Client: The target is ribosomal protein L5 from Candidatus Micrarchaeum acidiphilum ARMAN-2, possibly just one domain of it, and I have a 93-residue minibinder.

Target: MAAKKDKQKNHMRDIRVDKLVLNIGTGSESQPQENAKRLLTLITGRKPADSIAKRRNPTFKISKGNKIGAFVTIRGSAADELFKKLAGAVDNKVKESSLTNNTLNFGIKEYIDISGIKYDPKIGMLGMNVNVAFRRRGGARVAIKKRANGRIKASHKIIGPKELEEMLKEKYNIQVGAVQ

Starting design: DEEFSPEEMQRLFEILAPKVPRIDPKYEFEYNMLLQYFGLSPDSPEARVMGYYLSQRGDNYNFLNEDGTPNFDDIMRFLDEFIRSVEEYARSQ

Predicted starting complex, target first:
């Protein structure tokens, strides 16, 4: 009721997207790697970084120094806006196992499910992995006033899966449960 | 000890895949991410055997850093240890 709504409102203002990472694994072949980078640029408008194999593995034909994927890291308000769009690609539904402390991790099987992204034959059909890190907002100002020793307790920075679930439902209209 | 050739490993995967259980669903995200990084088809024998290894040993690895970026040190360590575990099993047979 009203008291529950007031508590949820206060918590929701304090939690925000800290970082959004989109990553695509491609194996060691160059064409899939270029396609992944093209897709990440199309979605984010940013230059992707390469994921580099640091060891060889002959069984899967990986040489040291091969590019085996690509990723983009996004911060700030752009991360929040893109997160909403990507969550829409999975119908705003995620599994309980997708939540850990401070993070939400989910996959998008087909990039055409992302609003405003059309199929590109040069890219083909790809999926991607979405990694979202959350943090508490505003706690630093209150902590500065209360500091005798200048520290904030580590437990105040942790956002457990249950709190994340409540925040995701209230702030982002995201449902957590068995996906089907 | 000596590594099995890619051909020998492929034979081992083909032998092992029908004998292993399906992947534990709690590792579905990591499984699909690893398939992508290693370039594996989900239908392949090696993917099936990897999924079993992941179900048994997945908690030994942090595939993502705390900032959400992929942890390539652990991803590659996982691959190396997975291959080694199959080789060790084969030598014991």
């Amino acid at each position: 009721m009203a008291a529950k709504k007031d508590k949820q409102k206060n918590h929701m203002r304090d939690i925000r997207v800290d970082k959004l990472v989109l990553n695509i694994g491609t194996g060691s072949e160059s064409q899939p790697q270029e396609n992944a980078k093209r897709l990440l640029t199309l979605i984010t408008g940013r230059k992707p970084a390469d994921s580099i194999a640091k060891r060889r593995n002959p069984t899967f034909k990986i040489s040291k120094g091969n590019k085996i994927g690509a990723f983009v890291t996004i911060r700030g308000s752009a991360a929040d806006e893109l997160f909403k769009k990507l969550a829409g690609a999975v119908d705003n539904k995620v599994k309980e196992s997708s939540l850990t402390n401070n993070t939400l991790n989910f996959g998008i099987k087909e990039y055409i499910d992302i609003s405003g992204i059309k199929y590109d034959p040069k890219i083909g059909m790809l999926g991607m992995n979405v990694n979202v890190a959350f943090r508490r907002r505003g706690g630093a100002r209150v902590a500065i006033k209360k500091r005798a020793n200048g520290r904030i307790k580590a437990s105040h920075k942790i956002i457990g899966p249950k709190e994340l679930e409540e925040m995701l439902k209230e702030k982002y209209n995201i449902q957590v449960g068995a996906v089907q | 000890d000596e590594e099995f050739s890619p051909e020998e490993m492929q034979r081992l995967f083909e032998i092992l895949a029908p004998k292993v259980p399906r992947i534990d669903p709690k590792y579905e995200f990591e499984y699909n991410m690893l398939l992508q990084y290693f370039g594996l088809s989900p239908d392949s024998p090696e993917a099936r055997v990897m999924g079993y290894y992941l179900s048994q040993r997945g908690d030994n690895y942090n595939f993502l850093n705390e900032d959400g970026t992929p942890n390539f040190d652990d991803i590659m360590r996982f691959l190396d240890e997975f291959i080694r575990s199959v080789e060790e099993y084969a030598r014991s047979q």

How does the binder sit?

Consultant: All structures and outcomes here are computed predictions rather than measurements. The binder's second helix lies against the target's strands, with Q36 and Y37 near target G25. A binder loop from L64 to P70 crosses the same sheet, while the first, third and fourth helices gather around a target loop bearing T59 and F60. Binder E28, D67, D73 and D80 form salt bridges with target K95, K19, K54 and R55, respectively.

Client: With that as the reference, what does Y37L do?

Consultant: It is expected to hurt. The tyrosine hydrogen bonds to target N23 and rests against I24, G25, I68 and G69. Leucine, shorter and nonpolar, loses that bond along with I24 and G69. Binder D67's salt bridge also disappears.

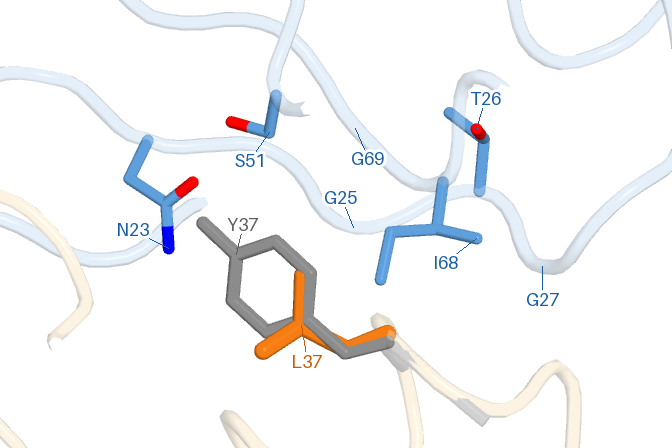
Y37L near target N23, G25 and I68, with the old side chain gray, the new one orange and target residues blue. Throughout, dashed lines are the polar contacts of just the one model drawn; a bond that most other predictions lack is treated as absent in the text.

Client: And Y37F?

Consultant: This variant ranks lower. The ring still covers target G25, I68 and G69, but the hydrogen bonds to N23 and the G27 backbone go, as do the I24 contact and binder D67's salt bridge. Since only the hydroxyl is removed, it probably helps seat the ring.

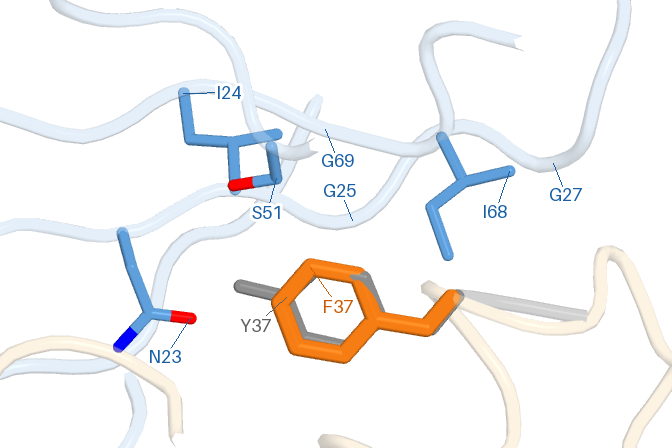
Y37F beside target N23, G25, I68 and G69.

Client: What about Q36R?

Consultant: It is predicted to be neutral. Arginine gives up glutamine's hydrogen bond to the target G25 backbone, but keeps the one to N129 and reaches G127 and M128. Another flexible hydrogen-bond donor apparently serves, and the reference stays.

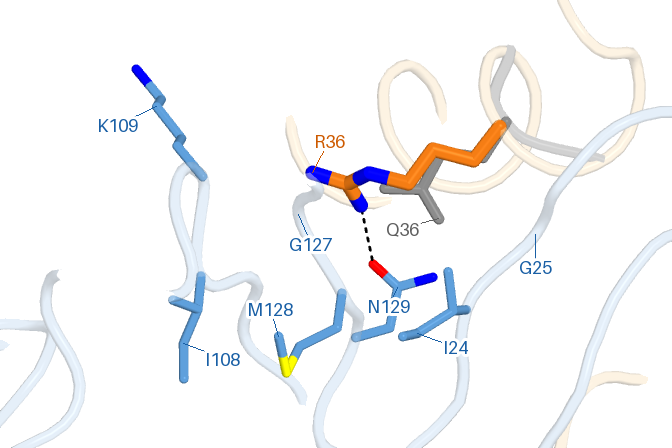
Q36R with target G25, G127, M128 and N129.

Client: How does L64M fare?

Consultant: It comes out about level. Leucine lies against target N105 and N131, methionine only against N131. A similarly sized hydrophobic side chain seems sufficient.

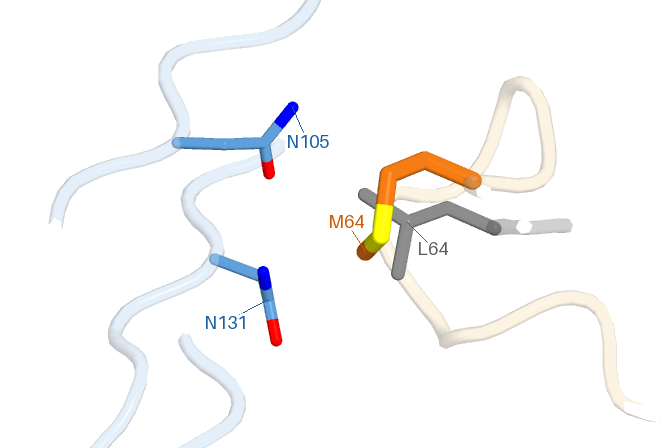
L64M next to target N105 and N131.

Client: Suppose the variant is F13D/L79R.

Consultant: It falls far behind in the prediction. Binder F13 covers target T59 and F60, whereas aspartate makes no lasting contact. Arginine at 79 retains target F60 but loses N57, and binder P6 and M9 lose their contacts too. Charges probably suit this hydrophobic cluster poorly, though I cannot apportion the loss between the mutations.

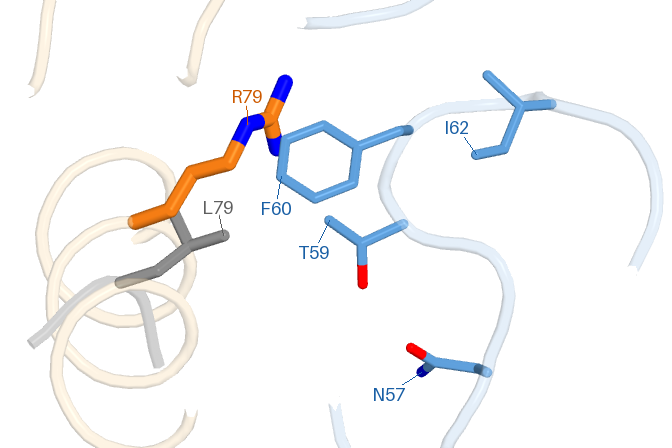
L79R with target N57, T59, F60 and I62.

Client: What happens with R77K?

Consultant: The ranking is essentially unchanged. Both side chains are positive and only graze target R55, so little at the interface differs.

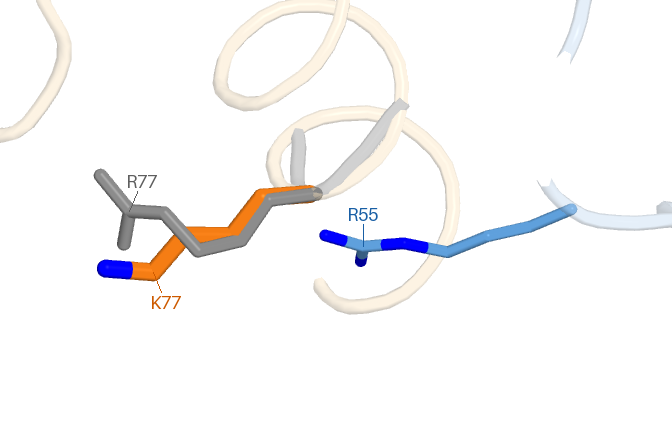
R77K near target R55.

Client: And L64D?

Consultant: That is predicted to be deleterious. The binder shifts, and aspartate trades leucine's packing on target N105 and N131 for a hydrogen bond to T73 and a salt bridge with R75. Binder D67 leaves target K19. The new polar contacts apparently do not repay the lost arrangement.

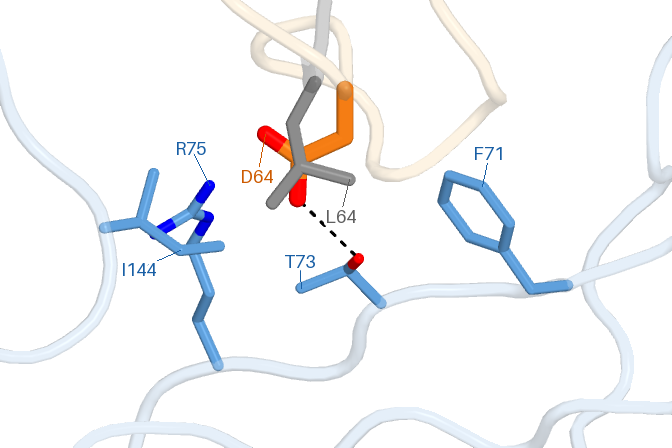
L64D near target T73 and R75, with the old binder laid onto the new pose.

Client: What does P70F do?

Consultant: It ranks much lower. Both residues touch target N23, so the contacts don't explain the drop. Proline may hold the binder loop in a shape that a bulky ring disturbs.

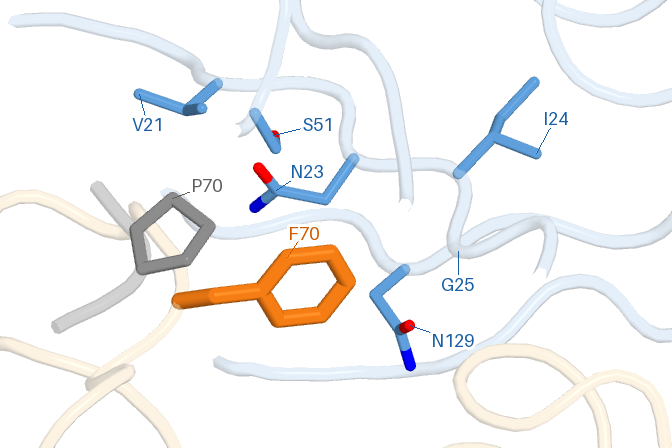
P70F with target V21, N23 and N129.

Client: How about Y37W?

Consultant: Tryptophan comes out behind in the prediction. It keeps tyrosine's packing and adds target S51, but touches N23 without hydrogen bonding to it. Leucine and phenylalanine also lack that bond, which suggests it matters more than extra surface.

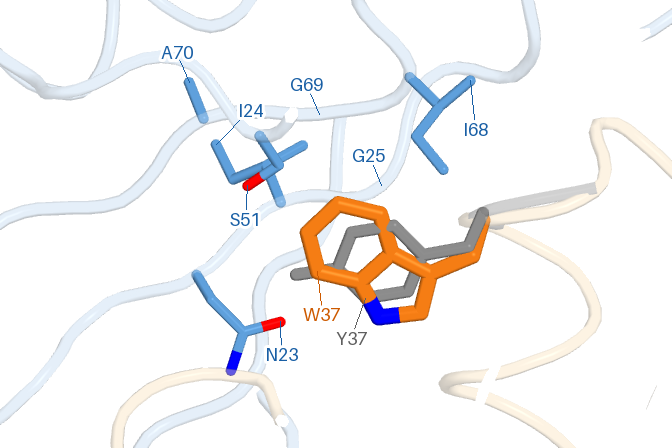
Y37W among target N23, G25, S51 and I68.

Client: What is the call on L40V/E46P?

Consultant: The pair is expected to help and becomes the reference. Both positions touch target F60 before and after, while binder F38 loses its packing there. Proline removes a charge beside that aromatic ring and may steady the start of the third helix, and valine is more compact than leucine. Either could be responsible.

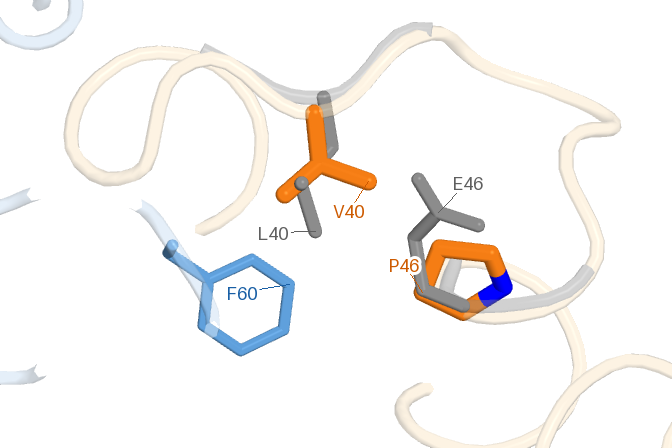
L40V/E46P around target F60.

Client: On that background, M9W?

Consultant: It is expected to hurt. Tryptophan keeps methionine's contact with target T59 and adds a hydrogen bond to it. However, binder P6 loses target P58 and T59, and binder F13 loses T59, so the large ring may be displacing its neighbors.

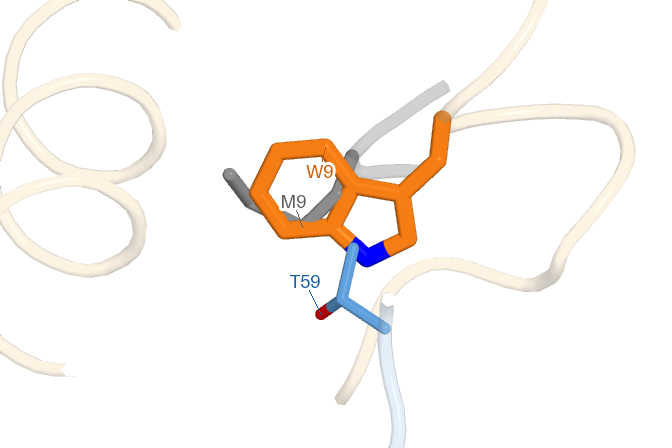
M9W beside target T59.

Client: And I83V?

Consultant: Valine comes out ahead in the prediction and is carried forward. It touches target T59 and F60 just as isoleucine does, and binder Q36 gains a hydrogen bond to the target G127 backbone. A smaller side chain may let the helices settle better, but the local contacts don't show why.

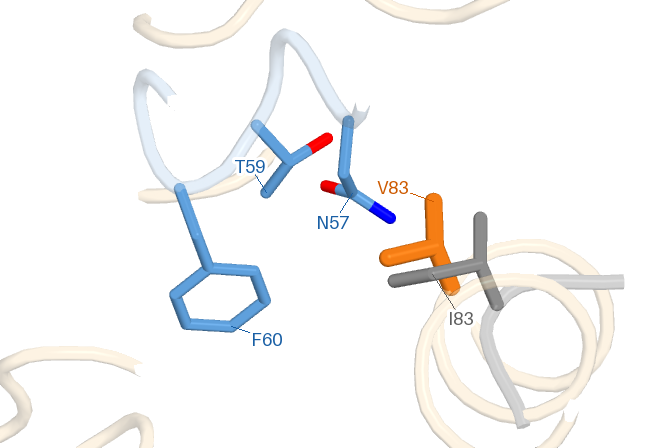
I83V with target N57, T59 and F60.

Client: What about E66K?

Consultant: It is predicted to be neutral. Glutamate and lysine both merely brush target T103, so the charge has no close partner.

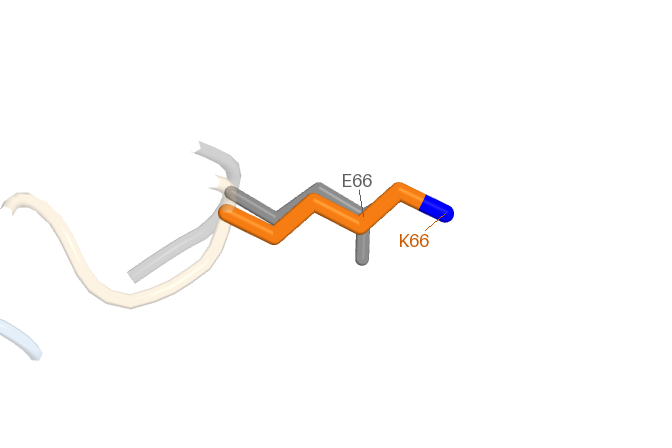
E66K, with no target residue near enough to draw.

Client: And E66V?

Consultant: It ranks about the same as the reference. Valine skims target V142 and A143 as well as T103, without packing firmly. The position seems peripheral, and glutamate stays.

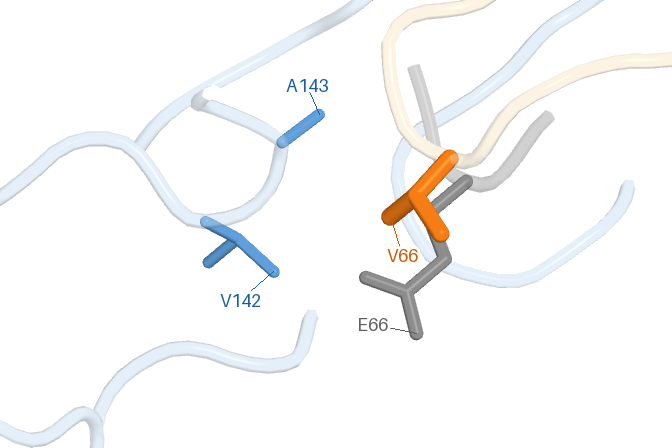
E66V near target V142 and A143.

Client: How does M9F/M50G fare?

Consultant: It is predicted to be strongly deleterious. Phenylalanine keeps methionine's contact with target T59, but glycine abandons the one M50 makes with target F60, and binder F13 loses F60 too. Glycine may leave a gap and weaken its helix, while the ring may crowd position 9. Their effects cannot be separated.

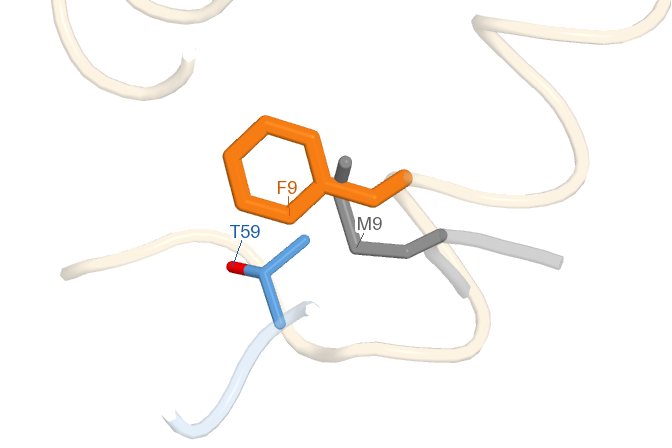
M9F beside target T59.

Client: What about F38Y/V83I?

Consultant: That variant ranks lower. Either ring at 38 only grazes target G27, F60 and I62, and either residue at 83 touches T59 and F60. Binder M50 loses target F60, and Q36 loses its bond to target G127. Undoing the favorable I83V could explain the result, leaving the effect of F38Y unclear.

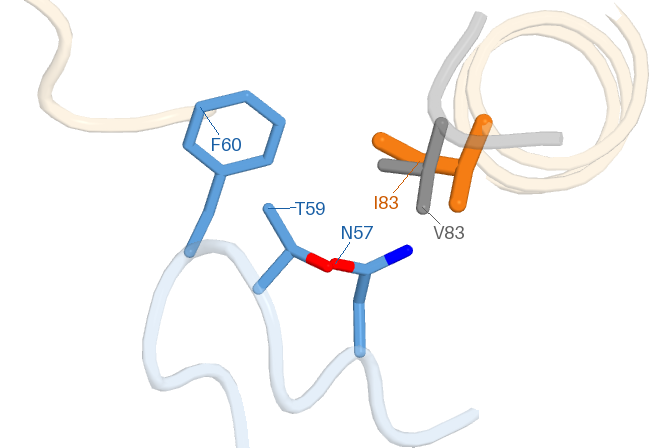
V83I with target N57, T59 and F60.

Client: And Q36Y?

Consultant: It is expected to hurt badly. Tyrosine still lies on target G25 and keeps the backbone bonds to T26 and G27, but loses glutamine's hydrogen bonds to G25, G127 and N129. Binder Y37 and M50 also lose packing. Arginine keeps the N129 bond and is tolerated, so the site probably needs a flexible donor.

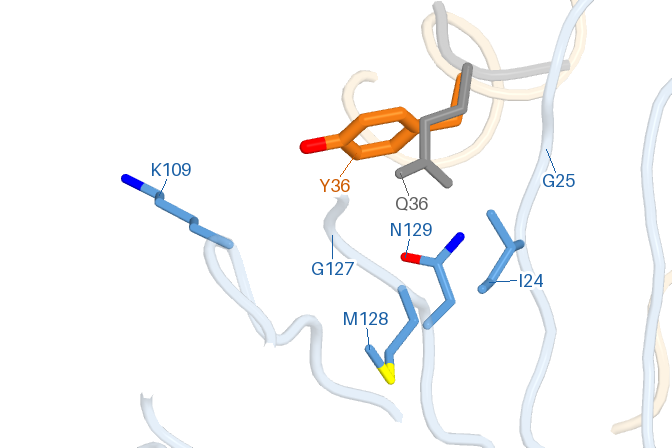
Q36Y with target G25, G127 and N129.

Client: What does F72M do?

Consultant: It is predicted to be beneficial and becomes the reference. Methionine keeps phenylalanine's contacts with target S51 and I68, while binder Y37 gains packing on target N23 and S51. The flexible chain may give the tyrosine room. The gain comes despite losing binder D67's salt bridge and Q36's bond to target G127.

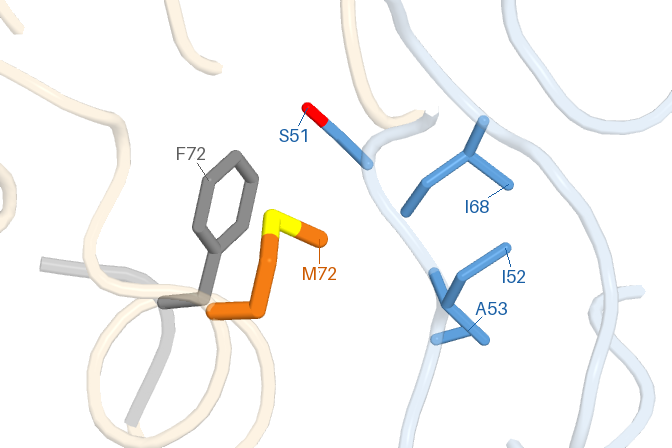
F72M beside target S51, A53 and I68.

Client: Which design is best overall?

Consultant: The one carrying L40V/E46P/F72M/I83V. It ranks far higher than the start, with a confidently predicted interface, although real binding remains unknown.

Final design: DEEFSPEEMQRLFEILAPKVPRIDPKYEFEYNMLLQYFGVSPDSPPARVMGYYLSQRGDNYNFLNEDGTPNMDDIMRFLDEFVRSVEEYARSQ

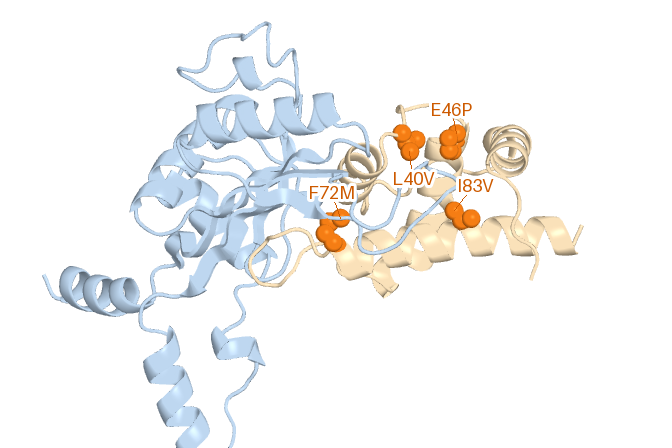
The final complex, with the target pale blue, the binder pale orange and the changed side chains as orange spheres.

Client: So what does this target want from a binder?

Consultant: On the target's sheet, the predictions favor tyrosine at binder position 37, bonding to target N23, and a flexible donor at 36, bonding to target N129. Nearby they favor methionine at 72, proline at 70 and a hydrophobic residue at 64.

Around target T59 and F60, they favor a snug nonpolar cluster of binder M9, F13, V40, P46, M50, L79, F82 and V83, though several members are judged only in pairs and F82 is never varied. Salt bridges from binder E28, D73 and D80 persist, also unvaried, while positions 66 and 77 tolerate the changes tried.

The predictions argue against large rings at binder positions 9, 36 and 70, against replacing Y37, and against aspartate at 64. Less certainly, they disfavor charges or gaps in the cluster around target F60.